The binder covers a helical surface near the C-terminus of the ribonuclease P protein component from Mycoplasma, where exposed leucines lie among polar and charged side chains. It is a 113-residue nanobody (VHH), numbered sequentially along its chain rather than by an antibody scheme. None of these binders has been made or assayed, and every structure and outcome is a computed prediction.

Target sequence, possibly a single domain: MKKKYRLLKRPDFEKTLKRGTKVSSSNFICYYLKDLSSLNIRIGIIIPKKKCKSSPNRKYLKRLFWAFSREENLNFFPKVKCVFFYRSEFLQNFSKKRVNFEEMRLDFLSVVLRIENRVNK

Starting nanobody: QVQLVESGGGLVQPGRSLRLSCAASGYTLEGEPVAWYRQAPGKQRELVASIYYRGRTIYADSVKGRFTISRDNGKNTVYLQMNSLKPEDTAVYYCNVDGKGYWGQGTQVTVSS

Computed backbone of the complex, before any changes:
């Protein structure tokens, strides 16, 4: 994913988590903050070490997350800053062999489009 | 008193078409994210199609190019046009207002020779 679509700065993460609106789905929790100065969606992912202690698993889950938007035109995503988490229930029962990529991709996209609906109302 | 009622299911031969309807009462669907899900016996419920603000849509890869979701705001109804039906499409189909937890009772679609 290109850097212009990534949330990179610690203050942006902290502000989004503190002031953002929460959206939940089957696999994700997302906090988003409408940002009038943003030219693009800015997406961050946090996988807390206390919820996923295996470093190889955290790396896998980050790669998996970025793959959900691989085929999408991110210019059409809402102009927000957002921070995603995998839900604790997903992380507790996580197995690489049990990952349903299409279900999770569609779930991720549904969260993004729900955010778009809310910010454009 | 919100009610979603699915209809249009039935038994059809492979290669045929069906059109499902999800009619709402007590709730306005215009501008709301509405989705079709399906659940086959012994399987988890899966997303089939969603329609969002300004008509933006999402489709599962297994139905892309064959199914079309649409809405008629005047009838407060969302449709799923299902073309080129396959035995794998056999399931109970549910409509849902995403983020609100409103679900219909489902309509059975059976695709069999």
């Amino acid at each position: 994913m290109k850097k212009k679509y990534r949330l990179l700065k610690r203050p942006d993460f902290e502000k989004t988590l503190k002031r953002g609106t929460k959206v939940s789905s089957s696999n994700f929790i997302c906090y988003y903050l409408k940002d009038l100065s943003s030219l693009n969606i800015r997406i961050g992912i946090i996988i807390p070490k206390k919820k996923c202690k295996s470093s190889p698993n955290r790396k896998y889950l980050k790669r998996l997350f970025w793959a959900f938007s691989r085929e999408e035109n991110l210019n059409f995503f809402p102009k927000v800053k957002c921070v995603f988490f995998y839900r604790s229930e997903f992380l507790q029962n996580f197995s690489k062999k049990r990952v349903n990529f299409e279900e999770m991709r569609l779930d991720f996209l549904s969260v993004v489009l729900r955010i778009e609906n809310r910010v454009n109302k | 008193q919100v009610q979603l009622v699915e209809s249009g299911g039935g038994l059809v031969q492979p290669g045929r078409s069906l059109r499902l309807s999800c009619a709402a009462s007590g709730y306005t669907l215009e501008g709301e994210p509405v989705a079709w899900y399906r659940q086959a016996p012994g399987k988890q419920r899966e997303l089939v199609a969603s329609i969002y603000y300004r008509g933006r849509t999402i489709y599962a890869d297994s139905v892309k190019g064959r199914f079309t979701i649409s809405r008629d705001n005047g009838k407060n109804t969302v449709y799923l046009q299902m073309n080129s039906l396959k035995p794998e499409d056999t399931a109970v189909y549910y409509c849902n207002v995403d983020g609100k937890g409103y679900w219909g009772q489902g309509t059975q679609v059976t695709v069999s020779s």

At the outset, the binder's CDR2 lies across the helix, with Tyr52, Arg56 and Ile58 around target Leu113 and Tyr53 beside target Asn117. From CDR3, Asp98 pairs with target Arg114, while framework Leu47 and Asp61 meet target Leu106 and Glu102, respectively. Each variant is built on and compared with the template, meaning the best design up to that point.

## Variant 1

Should Y53N be made, recognition of the target is predicted to improve. In CDR2, Tyr53 rests against target Asn117 and Asn120 and forms a backbone hydrogen bond with Asn117. Asn53 keeps the Asn117 interactions and gives up Asn120. A small amide may suit this polar patch better than a bulky ring, although no new contact accounts for the gain. This variant becomes the template.

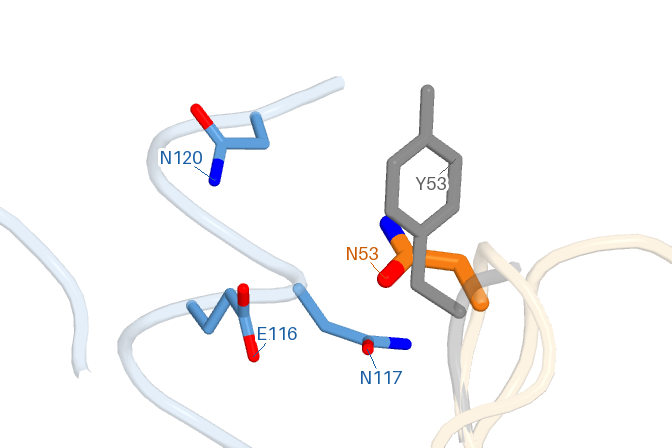
Y53N near target Glu116, Asn117 and Asn120, with the old side chain in gray, the new one in orange and target residues in blue. Each close-up shows one of several predicted models, with close polar atoms joined by dashes; some don't hold up in repeat predictions, and the text doesn't count them.

## Variant 2

The predicted outcome of G31P+I58V is a loss of binding. In CDR1, Pro31 preserves the backbone hydrogen bond that Gly31 makes to target Asn117. In CDR2, Ile58 sits against target Leu109 and Leu113, whereas the shorter Val58 only grazes Leu106 and Leu113. Thinner hydrophobic contact is a plausible cause, but proline also restricts the loop, and the effects cannot be separated. The template stays.

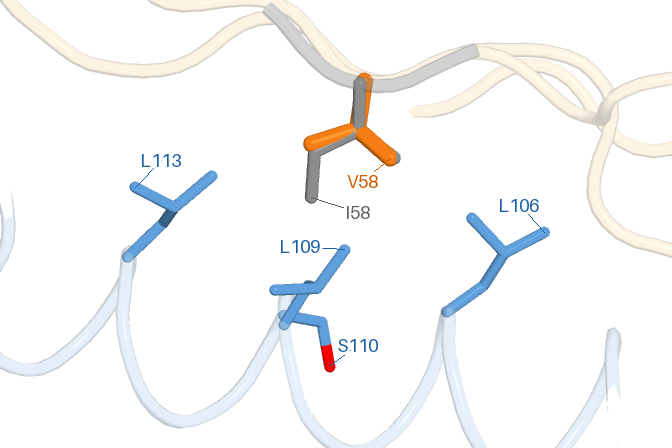
I58V beside target Leu106, Leu109, Ser110 and Leu113.

## Variant 3

For R56K+I58P, the computed binding call is greatly weakened. In the template, Arg56 of CDR2 contacts target Phe76 and Leu113, hydrogen-bonds to the Phe76 backbone and forms a salt bridge with Glu116, while Ile58 covers Leu109 and Leu113. The variant cannot be placed reliably on the target. Lysine has fewer hydrogen-bond donors than arginine, and proline may distort the strand, so either could contribute. Neither is kept.

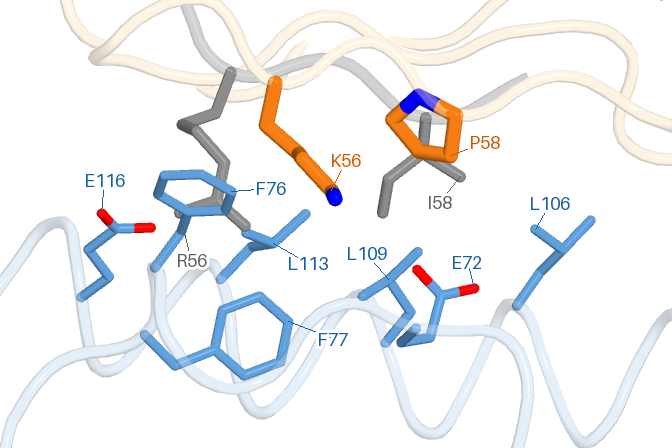
R56K+I58P with target Glu72, Phe76, Phe77, Leu106, Leu109, Leu113 and Glu116.

## Variant 4

Carrying P33A, the modelled complex appears about as stable as the template's. Pro33 of CDR1 brushes target Asn117, and Ala33 is similarly distant from Arg114 and Asn117. Elsewhere, binder Ile58 trades target Leu109 and Leu113 for Ser110, and binder Leu47 leaves target Leu106. The proline ring seems dispensable, but removing it brings no clear benefit here, and the template is unchanged.

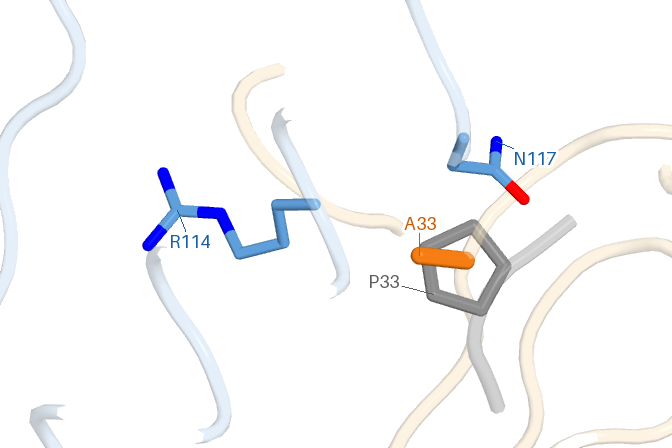
P33A beside target Arg114 and Asn117.

## Variant 5

The expected effect of R56Y is unfavorable for binding. Tyr56 keeps contact with target Phe76 and adds contacts and hydrogen bonds at Glu72 and Asn73, but lacks the arginine's Leu113 contact and Glu116 salt bridge. The nanobody settles differently, and its Gly31 and Asn53 lose their backbone hydrogen bonds to target Asn117. The new partners apparently fail to repay a looser hold on the helix. Arg56 stays.

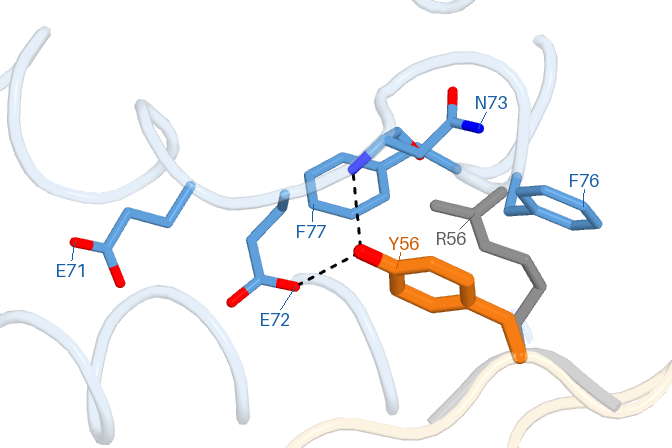
R56Y with target Glu71, Glu72, Asn73, Phe76 and Phe77, the old binder superimposed on the new pose.

## Variant 6

With R54K, recognition of the target is predicted to continue essentially unaltered. Arg54 of CDR2 leans on target Asn120, which Lys54 only skims. Both side chains are long and positively charged, and the closer Asn120 contact seems to count for little. The template retains arginine.

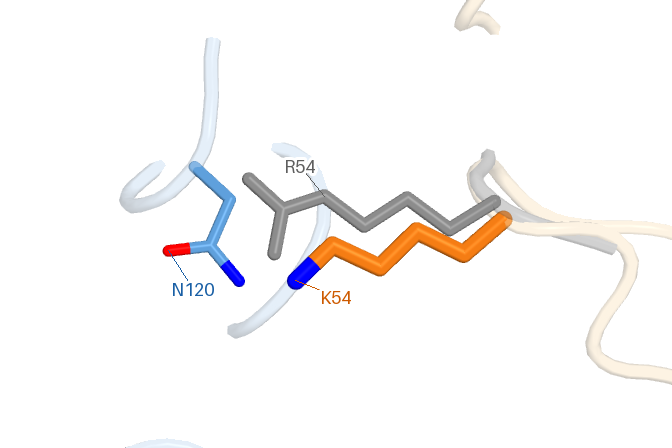
R54K beside target Asn120.

## Variant 7

The outcome of P33A+Y52F is a large predicted gain in binding. Ala33 now sits snugly against target Asn117, which Pro33 only approaches. Phe52 of CDR2 keeps the tyrosine's contacts with target Leu113 and Arg114 and also reaches Asn117. Binder Asp98 adds a salt bridge to target Arg118, and binder Ile58 picks up Ser110. In exchange, binder Arg56 loses its polar links to target Phe76 and Glu116, and binder Asp61 loses a backbone hydrogen bond to Glu102.

Removing the hydroxyl may let the ring settle against the helix without the cost of burying a polar group. Since P33A alone is neutral, Y52F is probably needed, though it may act only in partnership with the alanine. Both substitutions enter the template.

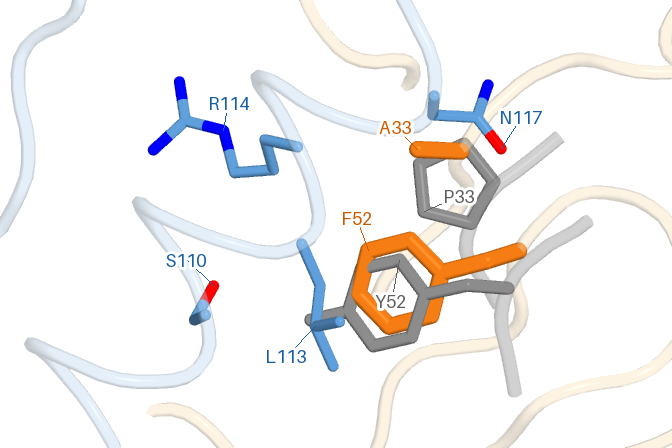
P33A+Y52F with target Ser110, Leu113, Arg114 and Asn117.

## Variant 8

Y27D+F52W receives a computed binding call of much weaker than the template. Tyr27 of CDR1 has no consistent contact with the target, while Phe52 lies against Leu113, Arg114 and Asn117. No dependable binding arrangement emerges for the variant. Tryptophan may be too large for that site, but replacing Tyr27 with a charged residue could also unsettle CDR1. Both substitutions are dropped.

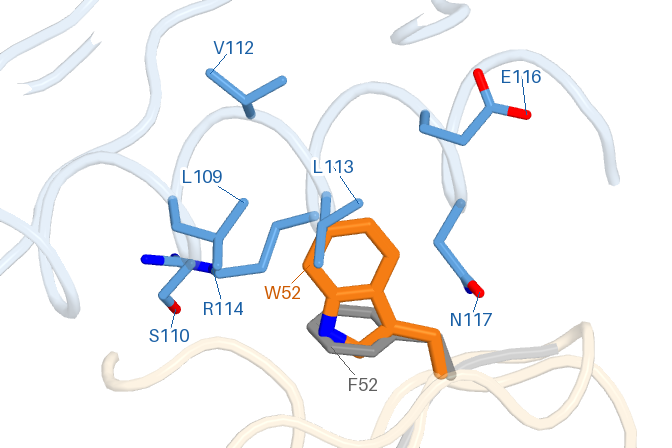
F52W placed on the earlier design's pose, with target Leu109, Ser110, Val112, Leu113, Arg114, Glu116 and Asn117.

## Variant 9

Carrying G99Y, the complex appears less stable in the model than the template's. Gly99 of CDR3 lies just within reach of target Arg118, whereas Tyr99 extends to Ser24 and Ser25. Meanwhile, binder Ala33 loses target Asn117 and binder Ile58 loses Leu109. Accommodating a ring at the edge of the site seems to loosen contacts along the helix. Gly99 remains.

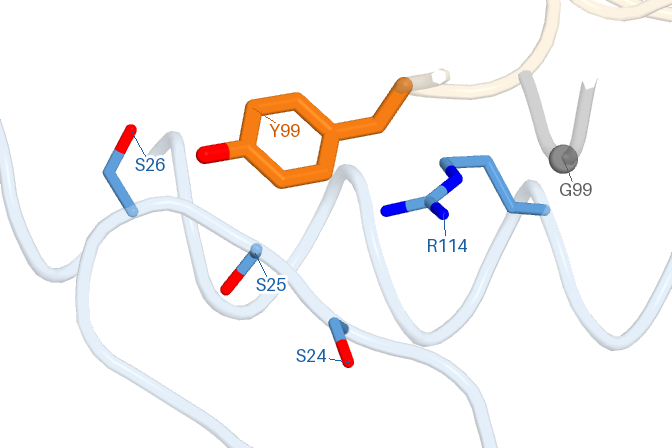
G99Y with target Ser24, Ser25, Ser26 and Arg114, the old binder superimposed on the new pose.

## Variant 10

G31D has an unfavorable predicted effect on binding. Asp31 retains the glycine's backbone hydrogen bond to target Asn117 and finds no partner for its carboxylate. Binder Asp98 exchanges close packing with target Arg114 for a backbone hydrogen bond. These small changes do not clearly explain the loss, though CDR1 may favor a backbone shape that glycine adopts most easily. The template stands.

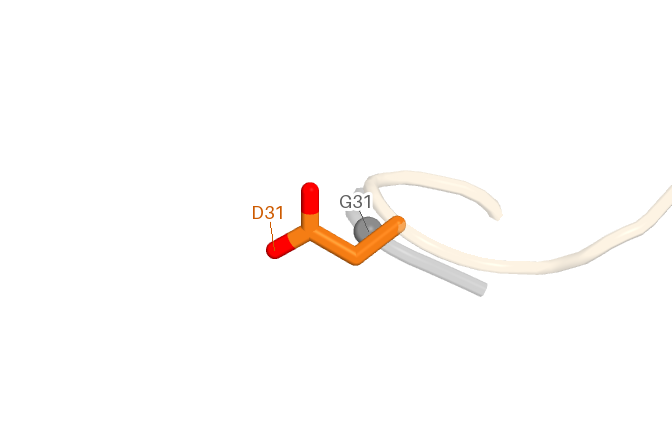
G31D, with no target residue near enough to be drawn.

## Variant 11

Should E32L be made, recognition of the target is expected to deteriorate sharply. Glu32 of CDR1 forms a salt bridge with target Lys121, which leucine cannot do. Leu32 lies against Asn117 instead, and the nanobody repositions. Binder Ala33 gains a backbone hydrogen bond to target Asn117, but Gly31 loses its own, and binder Phe52 leaves target Arg114. The charge pair probably helps hold CDR1 at the end of the helix. Glu32 is kept.

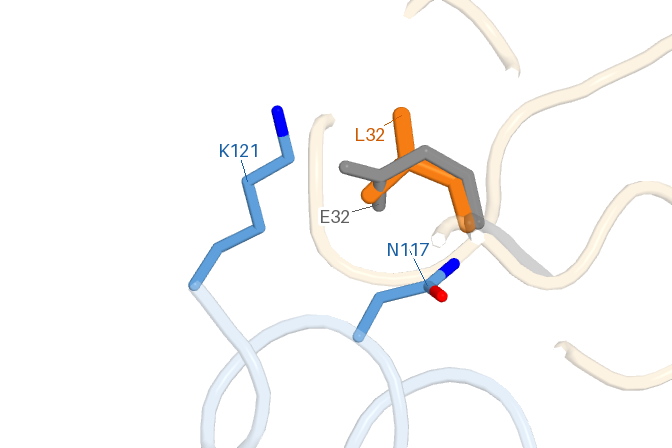
E32L with target Asn117 and Lys121, the old binder superimposed on the new pose.

## Variant 12

The computed outcome of F52M is a large loss of binding. The phenyl ring spans target Leu113, Arg114 and Asn117, and with methionine in its place the model finds no convincing complex. Hydrophobicity alone seems insufficient, perhaps because a flexible chain cannot reproduce the ring's broad, rigid face. The template keeps Phe52.

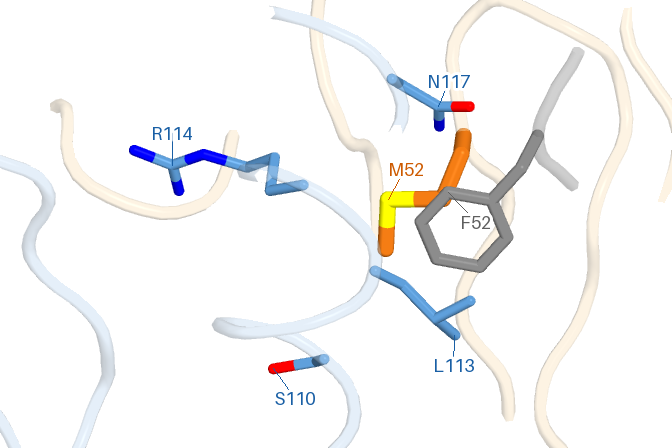
F52M with target Ser110, Leu113, Arg114 and Asn117.

## Variant 13

For F52G+N53D, the predicted binding call is severely weakened. Gly52 has only glancing contact with target Leu113 and Asn117. Asp53 keeps the backbone hydrogen bond to Asn117 but not the asparagine's close fit against it. Binder Ala33 also loses target Asn117, and binder Ile58 loses Leu106 and Ser110, despite new contacts from binder Gly31 and Arg56. The missing ring is a likely cause, though the added charge may contribute. Neither substitution is adopted.

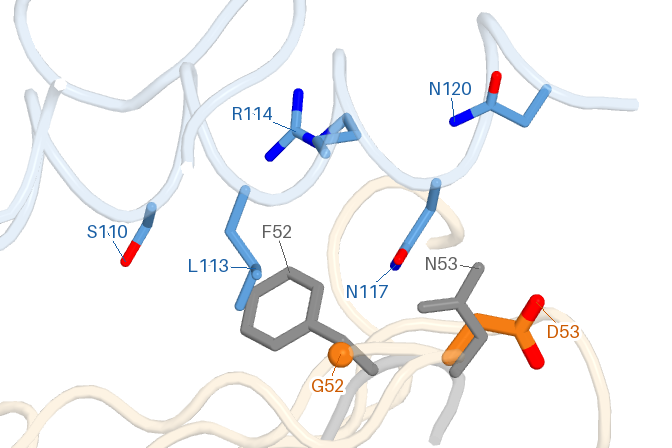
F52G+N53D with target Ser110, Leu113, Arg114, Asn117 and Asn120.

## Variant 14

Carrying D98N, the modelled complex appears far less stable than the template's. Asp98 of CDR3 rests against target Arg114 and forms salt bridges with Arg114 and Arg118. Asparagine is nearly the same shape but neutral, and the variant has no well-defined placement on the target. This points to a need for negative charge beside these arginines. Asp98 stays.

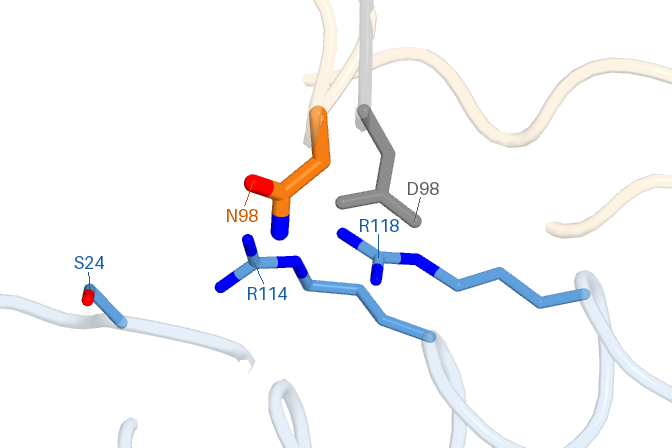
D98N placed on the earlier design's pose, with target Ser24, Arg114 and Arg118.

## Variant 15

The predicted effect of D98E is strongly unfavorable for binding. Glutamate preserves the charge that pairs with target Arg114 and Arg118, yet no reliable complex results. Its extra methylene presumably carries the carboxylate out of position, suggesting that reach matters along with charge. The template is unchanged.

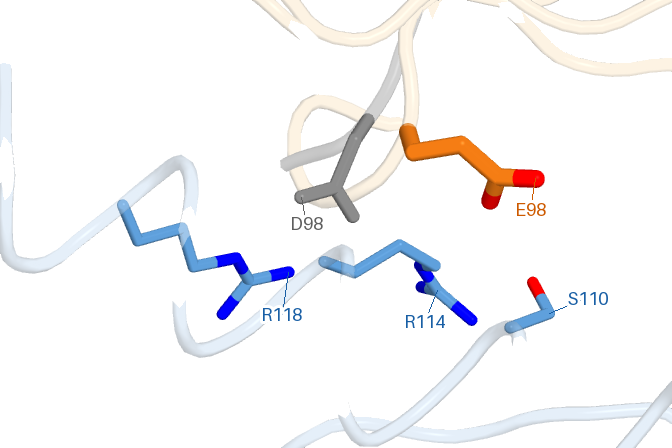
D98E placed on the earlier design's pose, with target Ser110, Arg114 and Arg118.

## Variant 16

With D98G, recognition of the target is expected to deteriorate greatly. Glycine leaves no side chain to meet target Arg114 or Arg118 and may make CDR3 more flexible. The model again cannot settle on a bound arrangement, consistent with a requirement for a short acidic residue. Aspartate is retained.

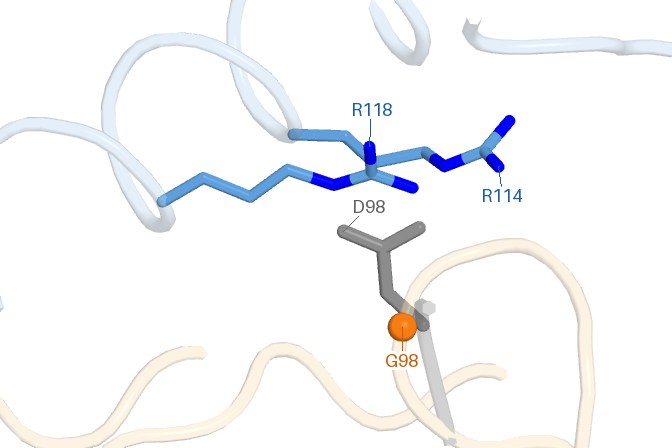
D98G placed on the earlier design's pose, with target Arg114 and Arg118.

## Variant 17

The outcome of G31N+E32F is a large computed loss of binding. Asn31 lacks the glycine's backbone hydrogen bond to target Asn117 and merely grazes Asn120. Phe32 lies against Asn117, and the salt bridge to target Lys121 is gone. The nanobody moves, separating its Phe52 from target Arg114 and breaking the backbone hydrogen bond between its Asn53 and target Asn117. The resemblance to E32L suggests that the lost charge matters, although Asn31 may share responsibility. Neither is carried forward.

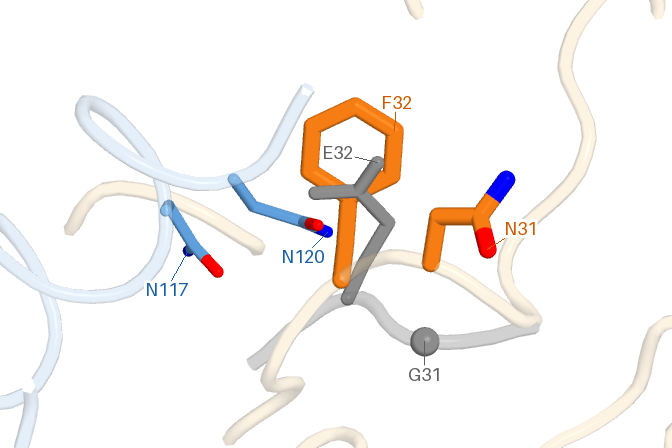
G31N+E32F with target Asn117 and Asn120, the old binder superimposed on the new pose.

## Variant 18

For N53S+I58H, the binding call is a steep predicted weakening. Ser53 makes no lasting contact where Asn53 engages target Asn117. Ile58 covers target Leu106, Leu109, Ser110 and Leu113, whereas His58 only brushes Phe77. As the nanobody reorients, its Phe52 loses target Arg114 and its Asp98 loses the salt bridge to Arg118. A polar ring probably suits the leucine patch poorly, but the serine's share is unresolved. The template stands.

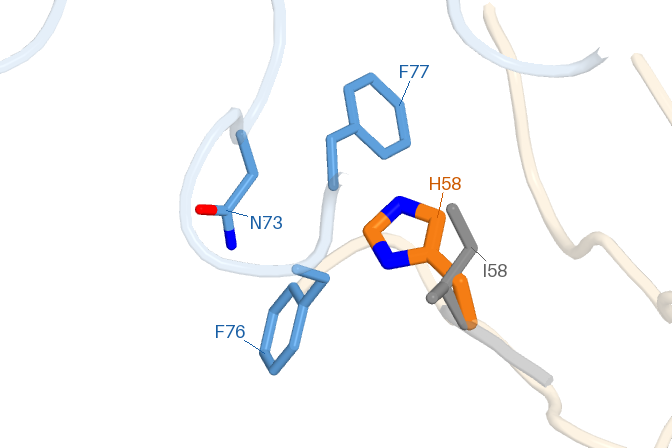
I58H with target Asn73, Phe76 and Phe77, the old binder superimposed on the new pose.

## The final design

The best design is variant 7, which carries P33A+Y52F+Y53N relative to the start. It is predicted to bind far better than the starting nanobody, and its interface is modelled with confidence.

Final nanobody: QVQLVESGGGLVQPGRSLRLSCAASGYTLEGEAVAWYRQAPGKQRELVASIFNRGRTIYADSVKGRFTISRDNGKNTVYLQMNSLKPEDTAVYYCNVDGKGYWGQGTQVTVSS

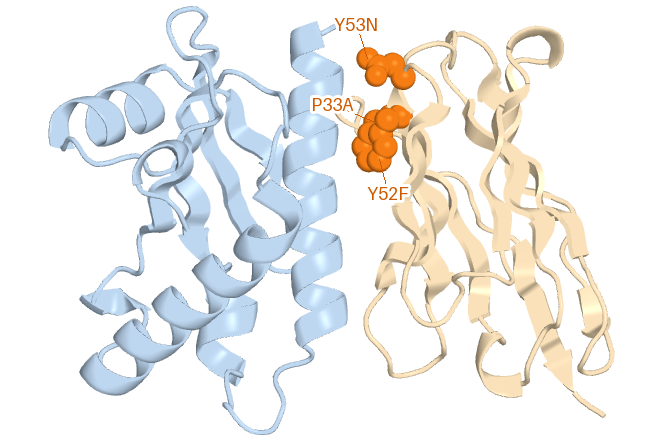
The whole final complex, with the target in pale blue, the binder in pale orange and the side chains that differ from the start as orange spheres.

## What this target wants

The predictions favor a binder that follows the helix with hydrophobic side chains over its leucines and acidic ones at its basic end. At binder position 52 they favor phenylalanine, paired with Ala33, against target Leu113, Arg114 and Asn117. Methionine fares badly there, as do tryptophan and glycine in combined variants. Ile58 covers target Leu106, Leu109, Ser110 and Leu113, and every replacement tried, always alongside another substitution, lowers predicted binding.

Binder Asp98 appears to need both its charge and its short length to pair with target Arg114 and Arg118, and binder Glu32 is favored opposite target Lys121. Around target Asn117, the predictions prefer the binder's compact Gly31, Ala33 and Asn53, with backbone hydrogen bonds from positions 31 and 53. Binder position 54 tolerates lysine in the template where it is tried, while position 56 prefers arginine to tyrosine.

The changes to avoid are removing the acidic groups at binder positions 32 and 98, replacing Gly31, and introducing rings at 56 or 99 that gain peripheral contacts at the expense of those along the helix.